# Minibinder edits against a CopG family ribbon-helix-helix protein

The target is a ribbon-helix-helix, CopG family protein from the Rhizobium/Agrobacterium group.

Target sequence: MTIELDITPDLAARIDALAARAGVSRSRIIQDALEQGHSIAWQEHFIGKVKAAIEAADRGDFASEAEIDRVLNKYRPG

Starting minibinder sequence: MSEEKKEEFEKLLLGFASGSVSEEELREFAKENKEEGLAIIRNLARLSENDPDDIEIVLQMYSIAMDVEKEQ

Predicted structure:
Amino acid sequence: MTIELDITPDLAARIDALAARAGVSRSRIIQDALEQGHSIAWQEHFIGKVKAAIEAADRGDFASEAEIDRVLNKYRPG
Amino acid sequence: MSEEKKEEFEKLLLGFASGSVSEEELREFAKENKEEGLAIIRNLARLSENDPDDIEIVLQMYSIAMDVEKEQ
Repeated sequence: MTIELDITPDLAARIDALAARAGVSRSRIIQDALEQGHSIAWQEHFIGKVKAAIEAADRGDFASEAEIDRVLNKYRPG
Repeated sequence: MSEEKKEEFEKLLLGFASGSVSEEELREFAKENKEEGLAIIRNLARLSENDPDDIEIVLQMYSIAMDVEKEQ
């Protein structure tokens, strides 16, 4: 089933760019926004981080135990 | 790693965040790619340290990767 959306040219371009970067359809980008509440801006930043994490690992740049402990402690309940 | 493998990781992690990839799918991929998967997810956690909007999803990924490491 298909629905049509009237959106701004700027938003359409951002969705197209995300789809190209992520290797997914425009529909997948919109579904994430509607179902998960992930704004287009959030998705732009998140995919950038995923790519950066992969590239860092590929070049041997790995998160240290101290870095991980800091993240886990910052978000630990209590 | 190959460009094909990088694309697999990208799609899997983004799909998990969007809900299109299940916990079971991420777990199976992590079993096949244990060391690389854990390393990437740890790097993502590092990059997300100051982003509370990301961190819940990233810590879920981390928990799954750690469970896989324990199961051997």

All structures and binding effects described here are computed predictions, and none is an experimental measurement.

## Lys11Arg

It seems that Lys11Arg, when placed in the starting design, is inconsequential for predicted binding. In binder helix 1, Lys11 only grazes target Ala22 and Gly23, and arginine only grazes Ala22. Exchanging positive side chains at so marginal a contact probably changes little. The starting design remains the incumbent, the best design so far.

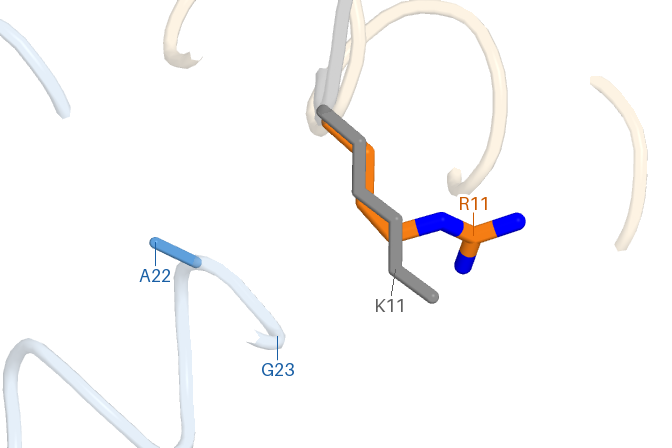
Lys11Arg near target Ala22 and Gly23, with the old side chain in gray, the new one in orange and target residues in blue. These views use one predicted model apiece and draw its polar contacts as dashes; some don't hold up in repeat predictions, and the text doesn't count them.

## Asn43Tyr and Glu49Trp

The Asn43Tyr and Glu49Trp candidate shows poorer predicted binding. In binder helix 3, Asn43 hydrogen-bonds to the backbone of target Ala53, Asp61 and Ala63, whereas tyrosine merely rests against Ala53, Ala56 and Asp61. Trp49 keeps the backbone hydrogen bonds to target Lys74 and Tyr75 but lacks glutamate's salt bridge to Arg70. Binder Arg42 and Leu47 also lose contacts.

Aromatic bulk appears to be a poor substitute for these polar interactions, although the cost cannot be assigned to either edit alone. Both are dropped.

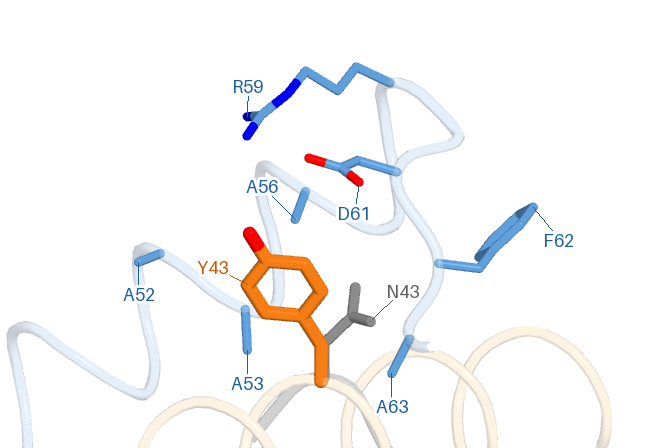
Asn43Tyr among target residues including Ala53, Ala56, Asp61 and Ala63.

## Ile57Val and Leu59Met

Against the target, the Ile57Val and Leu59Met candidate is predicted to perform on par with the incumbent. In binder helix 4, Val57 retains isoleucine's contact with target Trp42 and adds Phe46. Met59 settles against target Leu72, which leucine only brushes. These conservative exchanges may simply redistribute hydrophobic packing, and neither is kept.

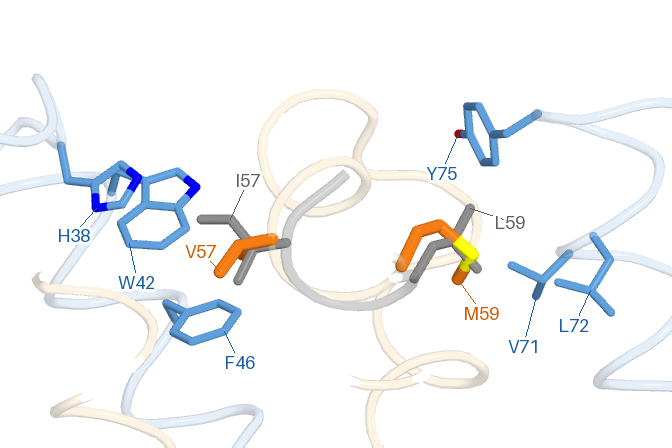
Ile57Val and Leu59Met with target Trp42, Phe46, Val71, Leu72 and Tyr75.

## Arg42Lys

Arg42Lys versus the incumbent is computed to be equivalent. In binder helix 3, Arg42 forms a salt bridge with target Glu65, hydrogen-bonds to the Ala63 backbone and lies against Ile68. Lysine retains only the Ile68 contact, which suggests that arginine's polar links contribute little net benefit. The incumbent stands.

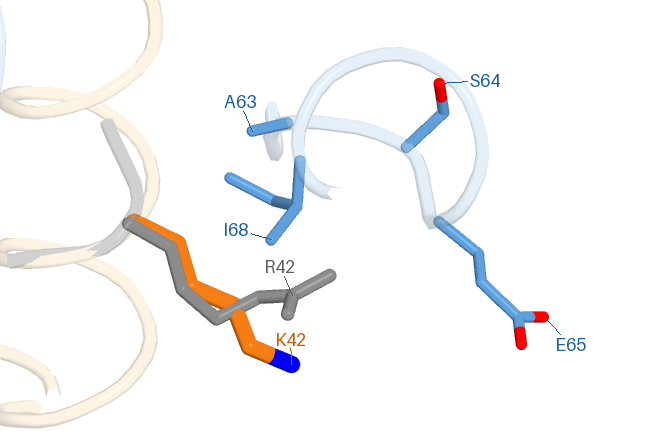
Arg42Lys beside target Ala63, Ser64, Glu65 and Ile68.

## Leu44Arg and Met61Ile

With Leu44Arg and Met61Ile in the binder, the predicted binding verdict is steady. Leu44, in helix 3, contacts target Lys49 and Val50. Arginine extends that packing to Phe46 and Ala53 but brings a positive charge close to Lys49, so repulsion may offset the added contact. Binder residue 61 skims target Phe46 as either methionine or isoleucine. Neither edit is carried forward.

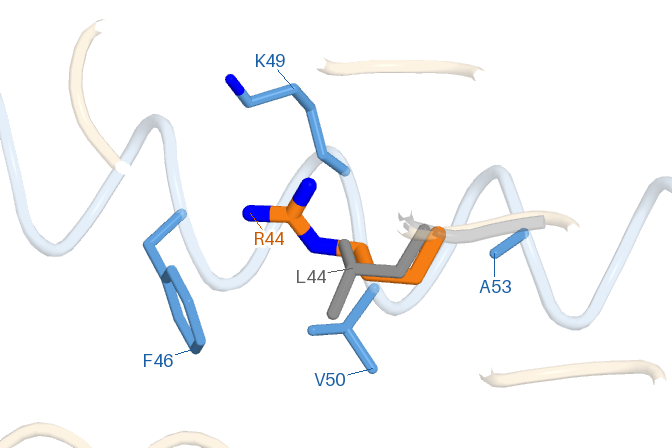
Leu44Arg with target Phe46, Lys49, Val50 and Ala53.

## Glu10Thr

With Glu10Thr, predicted binding goes up. Both side chains at this helix 1 position make only glancing contact with target Arg21, Val50, Lys51 and Ile54, so the local contacts do not explain the gain. Nearby, binder Met1 gains packing against target Ile54, and binder Lys6 against target Glu55, which may reflect better seating of the binder's N-terminal end. This candidate becomes the incumbent.

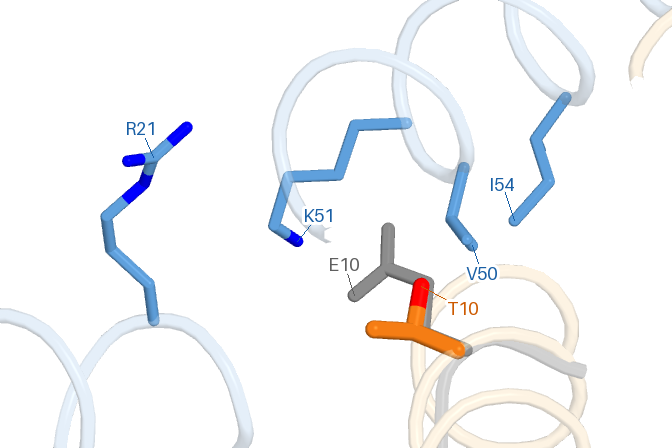
Glu10Thr near target Arg21, Val50, Lys51 and Ile54.

## Ile40Lys and Ser48Asn

It seems that Ile40Lys and Ser48Asn, when placed in the incumbent, are unfavorable to predicted binding. Both lie in helix 3. Lys40 keeps isoleucine's contact with target Ile54 and adds Ala57, while Asn48 hydrogen-bonds to target Lys49, which serine scarcely reaches.

However, binder Met1 loses its packing against target Ile54 and Asp58, as does binder Lys6 against target Glu55. Placing a charge on a nonpolar patch may also be costly, but the edits are not tested separately. Both are discarded.

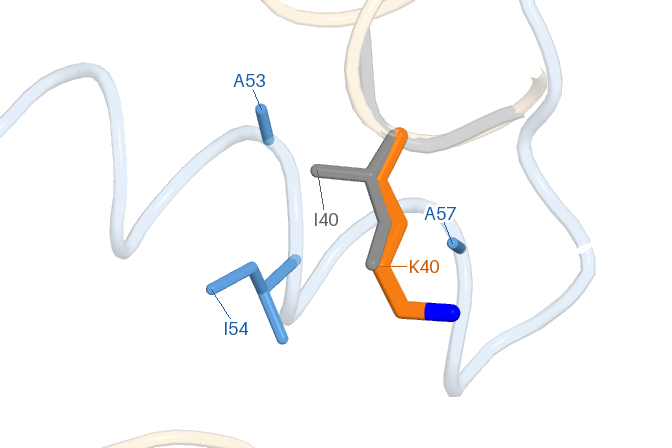
Ile40Lys beside target Ala53, Ile54 and Ala57.

## Arg42Lys in the Thr10 background

Arg42Lys is modelled as equivalent to the incumbent, which now carries Thr10. Lysine again stays against target Ile68 while giving up the Glu65 salt bridge and the hydrogen bond to the Ala63 backbone. The repeat supports the inference that these links are dispensable. Arg42 stays.

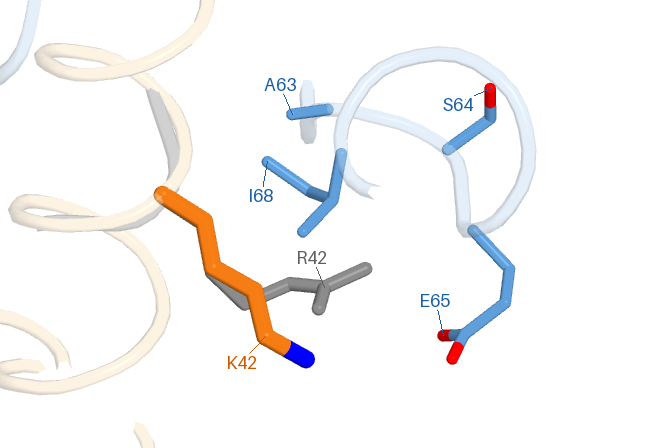
Arg42Lys with target Ala63, Ser64, Glu65 and Ile68.

## Arg46Glu

The verdict for Arg46Glu is that predicted binding worsens. From binder helix 3, Arg46 forms salt bridges with target Asp61 and Glu67. Glutamate keeps the packing against target Ala63, but forfeits those bridges and puts a negative charge near Glu67. The likely cause is that attraction to this acidic patch turns into repulsion. The edit is dropped.

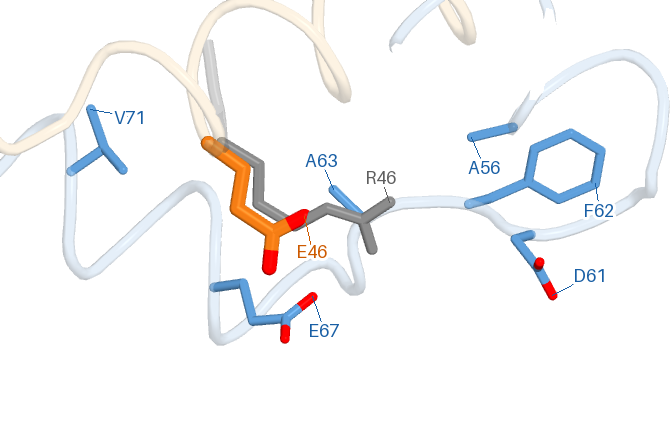
Arg46Glu among target residues including Asp61, Ala63 and Glu67.

## Leu14Phe and Gly19Lys

When Leu14Phe and Gly19Lys are made together, modelled binding rises. In binder helix 1, Leu14 contacts target Ala22, Phe46 and Ile47. Phenylalanine keeps Ala22 and Ile47 and trades Phe46 for Ile29 and Gln43. In the following binder loop, Gly19 has no lasting contact, whereas lysine reaches target Gln36.

The larger ring may fill this mostly nonpolar site more fully, and lysine may extend the interface, but their shares of the gain are unknown. Both join Thr10 in the incumbent.

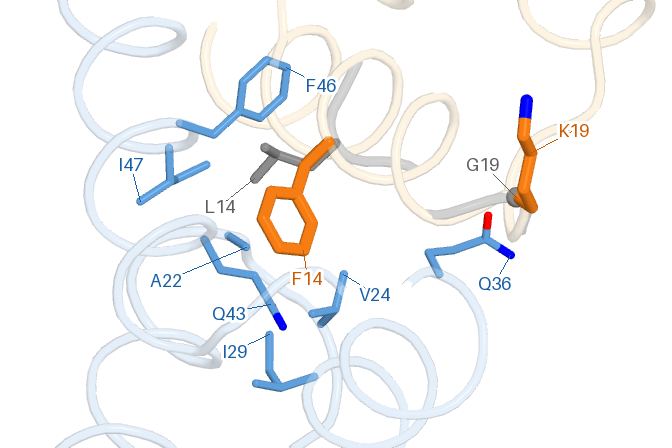
Leu14Phe and Gly19Lys with target Ala22, Ile29, Gln36, Gln43, Phe46 and Ile47.

## Arg42Met

Placed in the incumbent, Arg42Met seems inconsequential for predicted binding. Methionine lies against target Ala63 and Ile68 without arginine's hydrogen bond or salt bridge. Together with the lysine results, this suggests that a long side chain reaching target Ile68 is sufficient, charged or not. The incumbent is unchanged.

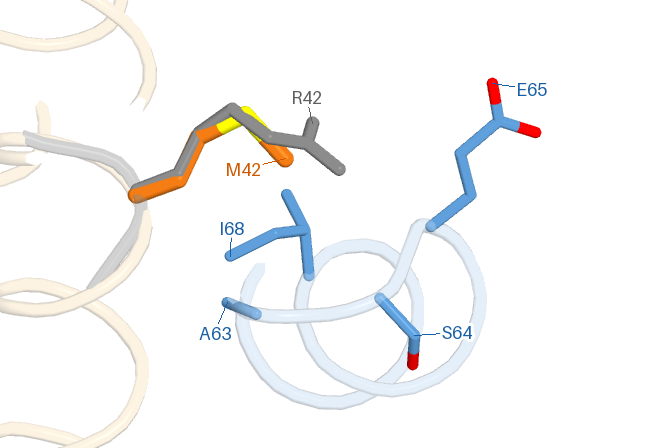
Arg42Met beside target Ala63, Ser64, Glu65 and Ile68.

## Lys11Arg and Leu47Ala

The Lys11Arg and Leu47Ala candidate shows unchanged binding in the model. Binder Lys11 here rests on target Gly23, which arginine only brushes. In helix 3, Leu47 covers target Lys49, Ala52 and Ala53, while alanine hardly reaches Lys49. The contacts do not explain why this loss of packing is tolerated. Neither edit is kept.

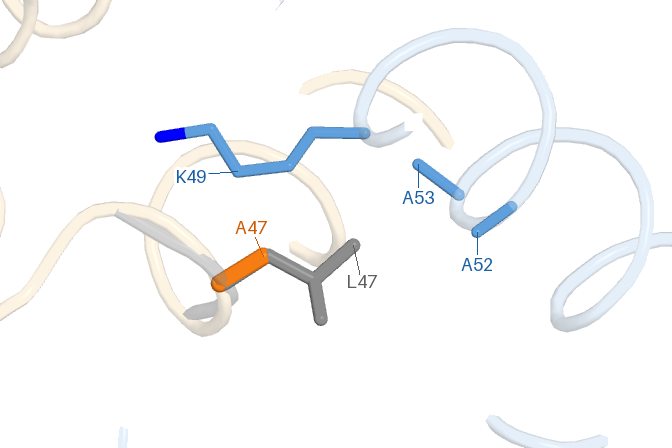
Leu47Ala with target Lys49, Ala52 and Ala53.

## Ala45Trp

Against the target, the Ala45Trp candidate is predicted to perform worse than the incumbent. Ala45, in binder helix 3, lightly touches target Ile68 and Val71. Tryptophan presses against Ile68, Val71 and Leu72 and hydrogen-bonds to the Ile68 backbone, but binder Tyr62 loses its own packing against target Ile68 and Leu72. The indole appears to displace an existing contact, so a residue can gain partners at the expense of the interface as a whole. Ala45 stays.

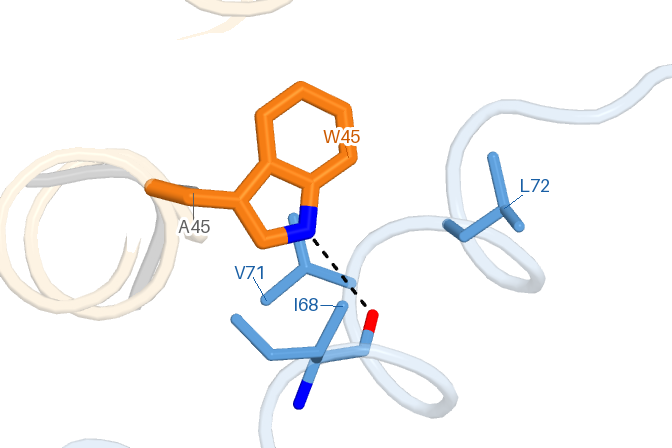
Ala45Trp beside target Ile68, Val71 and Leu72.

## Asp54Ser

Asp54Ser versus the incumbent comes out stronger in predicted binding. In the binder loop before helix 4, Asp54 sits against target Trp42 and Phe46 and forms a salt bridge with Lys49. Serine keeps the aromatic contacts and hydrogen-bonds to Lys49 instead. Binder Asp51 also gains a hydrogen bond to target His45, and binder Asp53 a backbone hydrogen bond to target Trp42.

A neutral hydroxyl is probably easier to bury beside aromatic rings than a carboxylate, and it may let this acidic loop settle more closely. Ser54 enters the incumbent.

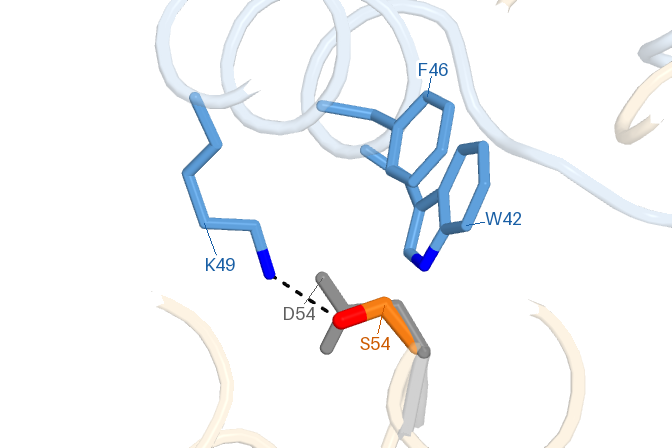
Asp54Ser with target Trp42, Phe46 and Lys49.

## Lys11Arg in the Ser54 background

The computed binding verdict for Lys11Arg is steady. Both side chains skim target Ala22 and Gly23, and arginine adds only a faint touch on Val24. The position still appears peripheral, and Lys11 is retained.

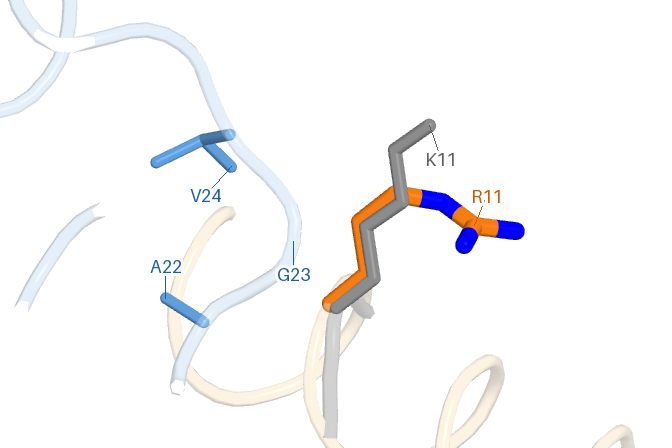
Lys11Arg near target Ala22, Gly23 and Val24.

## Arg46Ile

With Arg46Ile, predicted binding goes down. Isoleucine preserves the packing against target Ala63 and Glu67 but cannot form the salt bridges to Asp61 and Glu67. Binder Arg42, Glu49 and Asp51 also lose contacts. Because neutral and acidic replacements both fare worse, the positive charge itself probably matters at position 46. The edit is discarded.

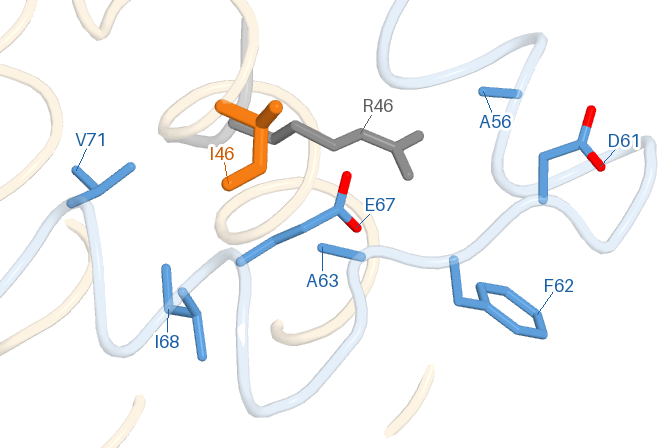
Arg46Ile among target residues including Asp61, Ala63 and Glu67.

## Ala45Glu

It seems that Ala45Glu, when placed in the incumbent, makes little difference to predicted binding. Glutamate packs against target Ile68 and Val71, which alanine only grazes. Binder Tyr62 loses target Ile68 but keeps Leu72, so this slimmer, flexible side chain may crowd the site less than tryptophan does. The edit is not adopted.

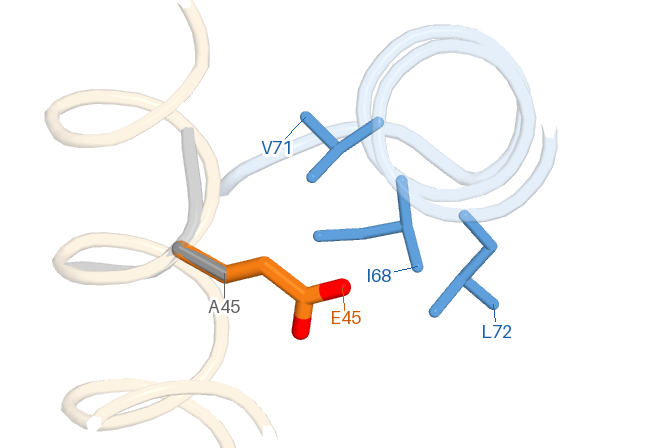
Ala45Glu beside target Ile68, Val71 and Leu72.

## Lys11Arg and Ile57Val

The Lys11Arg and Ile57Val candidate shows essentially unchanged predicted binding. Binder Arg11 remains at the fringe of target Ala22, Gly23 and Val24. In helix 4, Val57 exchanges isoleucine's contact with target Trp42 for Phe46, plausibly an even trade between aromatic partners. The incumbent stands.

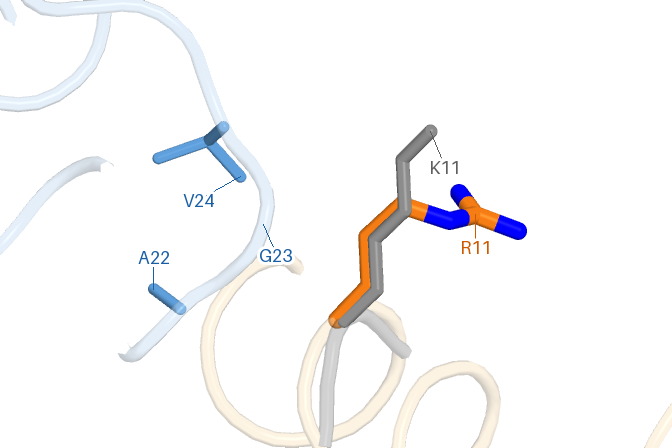
Lys11Arg with target Ala22, Gly23 and Val24.

## Glu10Thr, Leu14Phe, Gly19Lys and Asp54Ser combined

The best design overall carries Glu10Thr, Leu14Phe, Gly19Lys and Asp54Ser. It is predicted to bind far better than the starting design, and its interface is modelled with confidence.

Final sequence: MSEEKKEEFTKLLFGFASKSVSEEELREFAKENKEEGLAIIRNLARLSENDPDSIEIVLQMYSIAMDVEKEQ

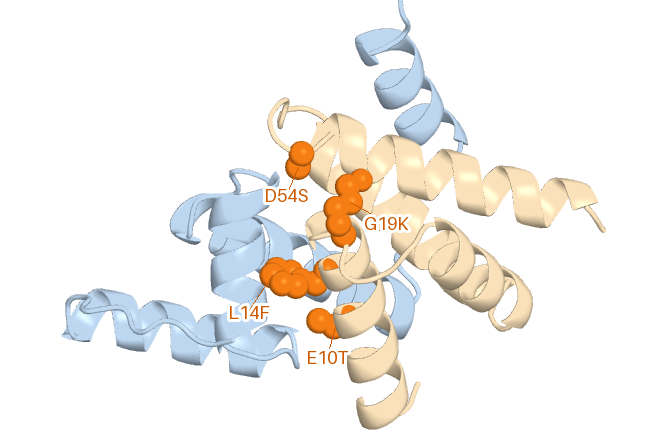
The final complex, with the target in pale blue, the binder in pale orange and the side chains that differ from the start as orange spheres.

The predictions favor a binder whose helix 3 matches the target's polar groups. The clearest requirement is arginine at binder position 46, facing target Asp61 and Glu67. Binder Asn43, which bonds to the target backbone, and Glu49, which pairs with target Arg70, are also worth keeping, although they are tested only jointly. The same caution applies to nonpolar Ile40 and small Ser48.

Outside that helix, the predictions favor threonine over glutamate at binder position 10. They also favor an aromatic ring at 14, against target Ala22, Ile29 and Ile47, in combination with lysine at 19, against target Gln36. At binder position 54, small, neutral serine is preferred to aspartate beside target Trp42, Phe46 and Lys49. Binder positions 11, 42, 44, 47, 57, 59 and 61 tolerate the replacements tried without benefiting from them.

The changes to avoid, on these predictions, are removing the positive charge at binder position 46, replacing the polar pair at 43 and 49 with aromatics, combining lysine at 40 with asparagine at 48, and adding enough bulk at 45 to displace binder Tyr62 from target Ile68 and Leu72.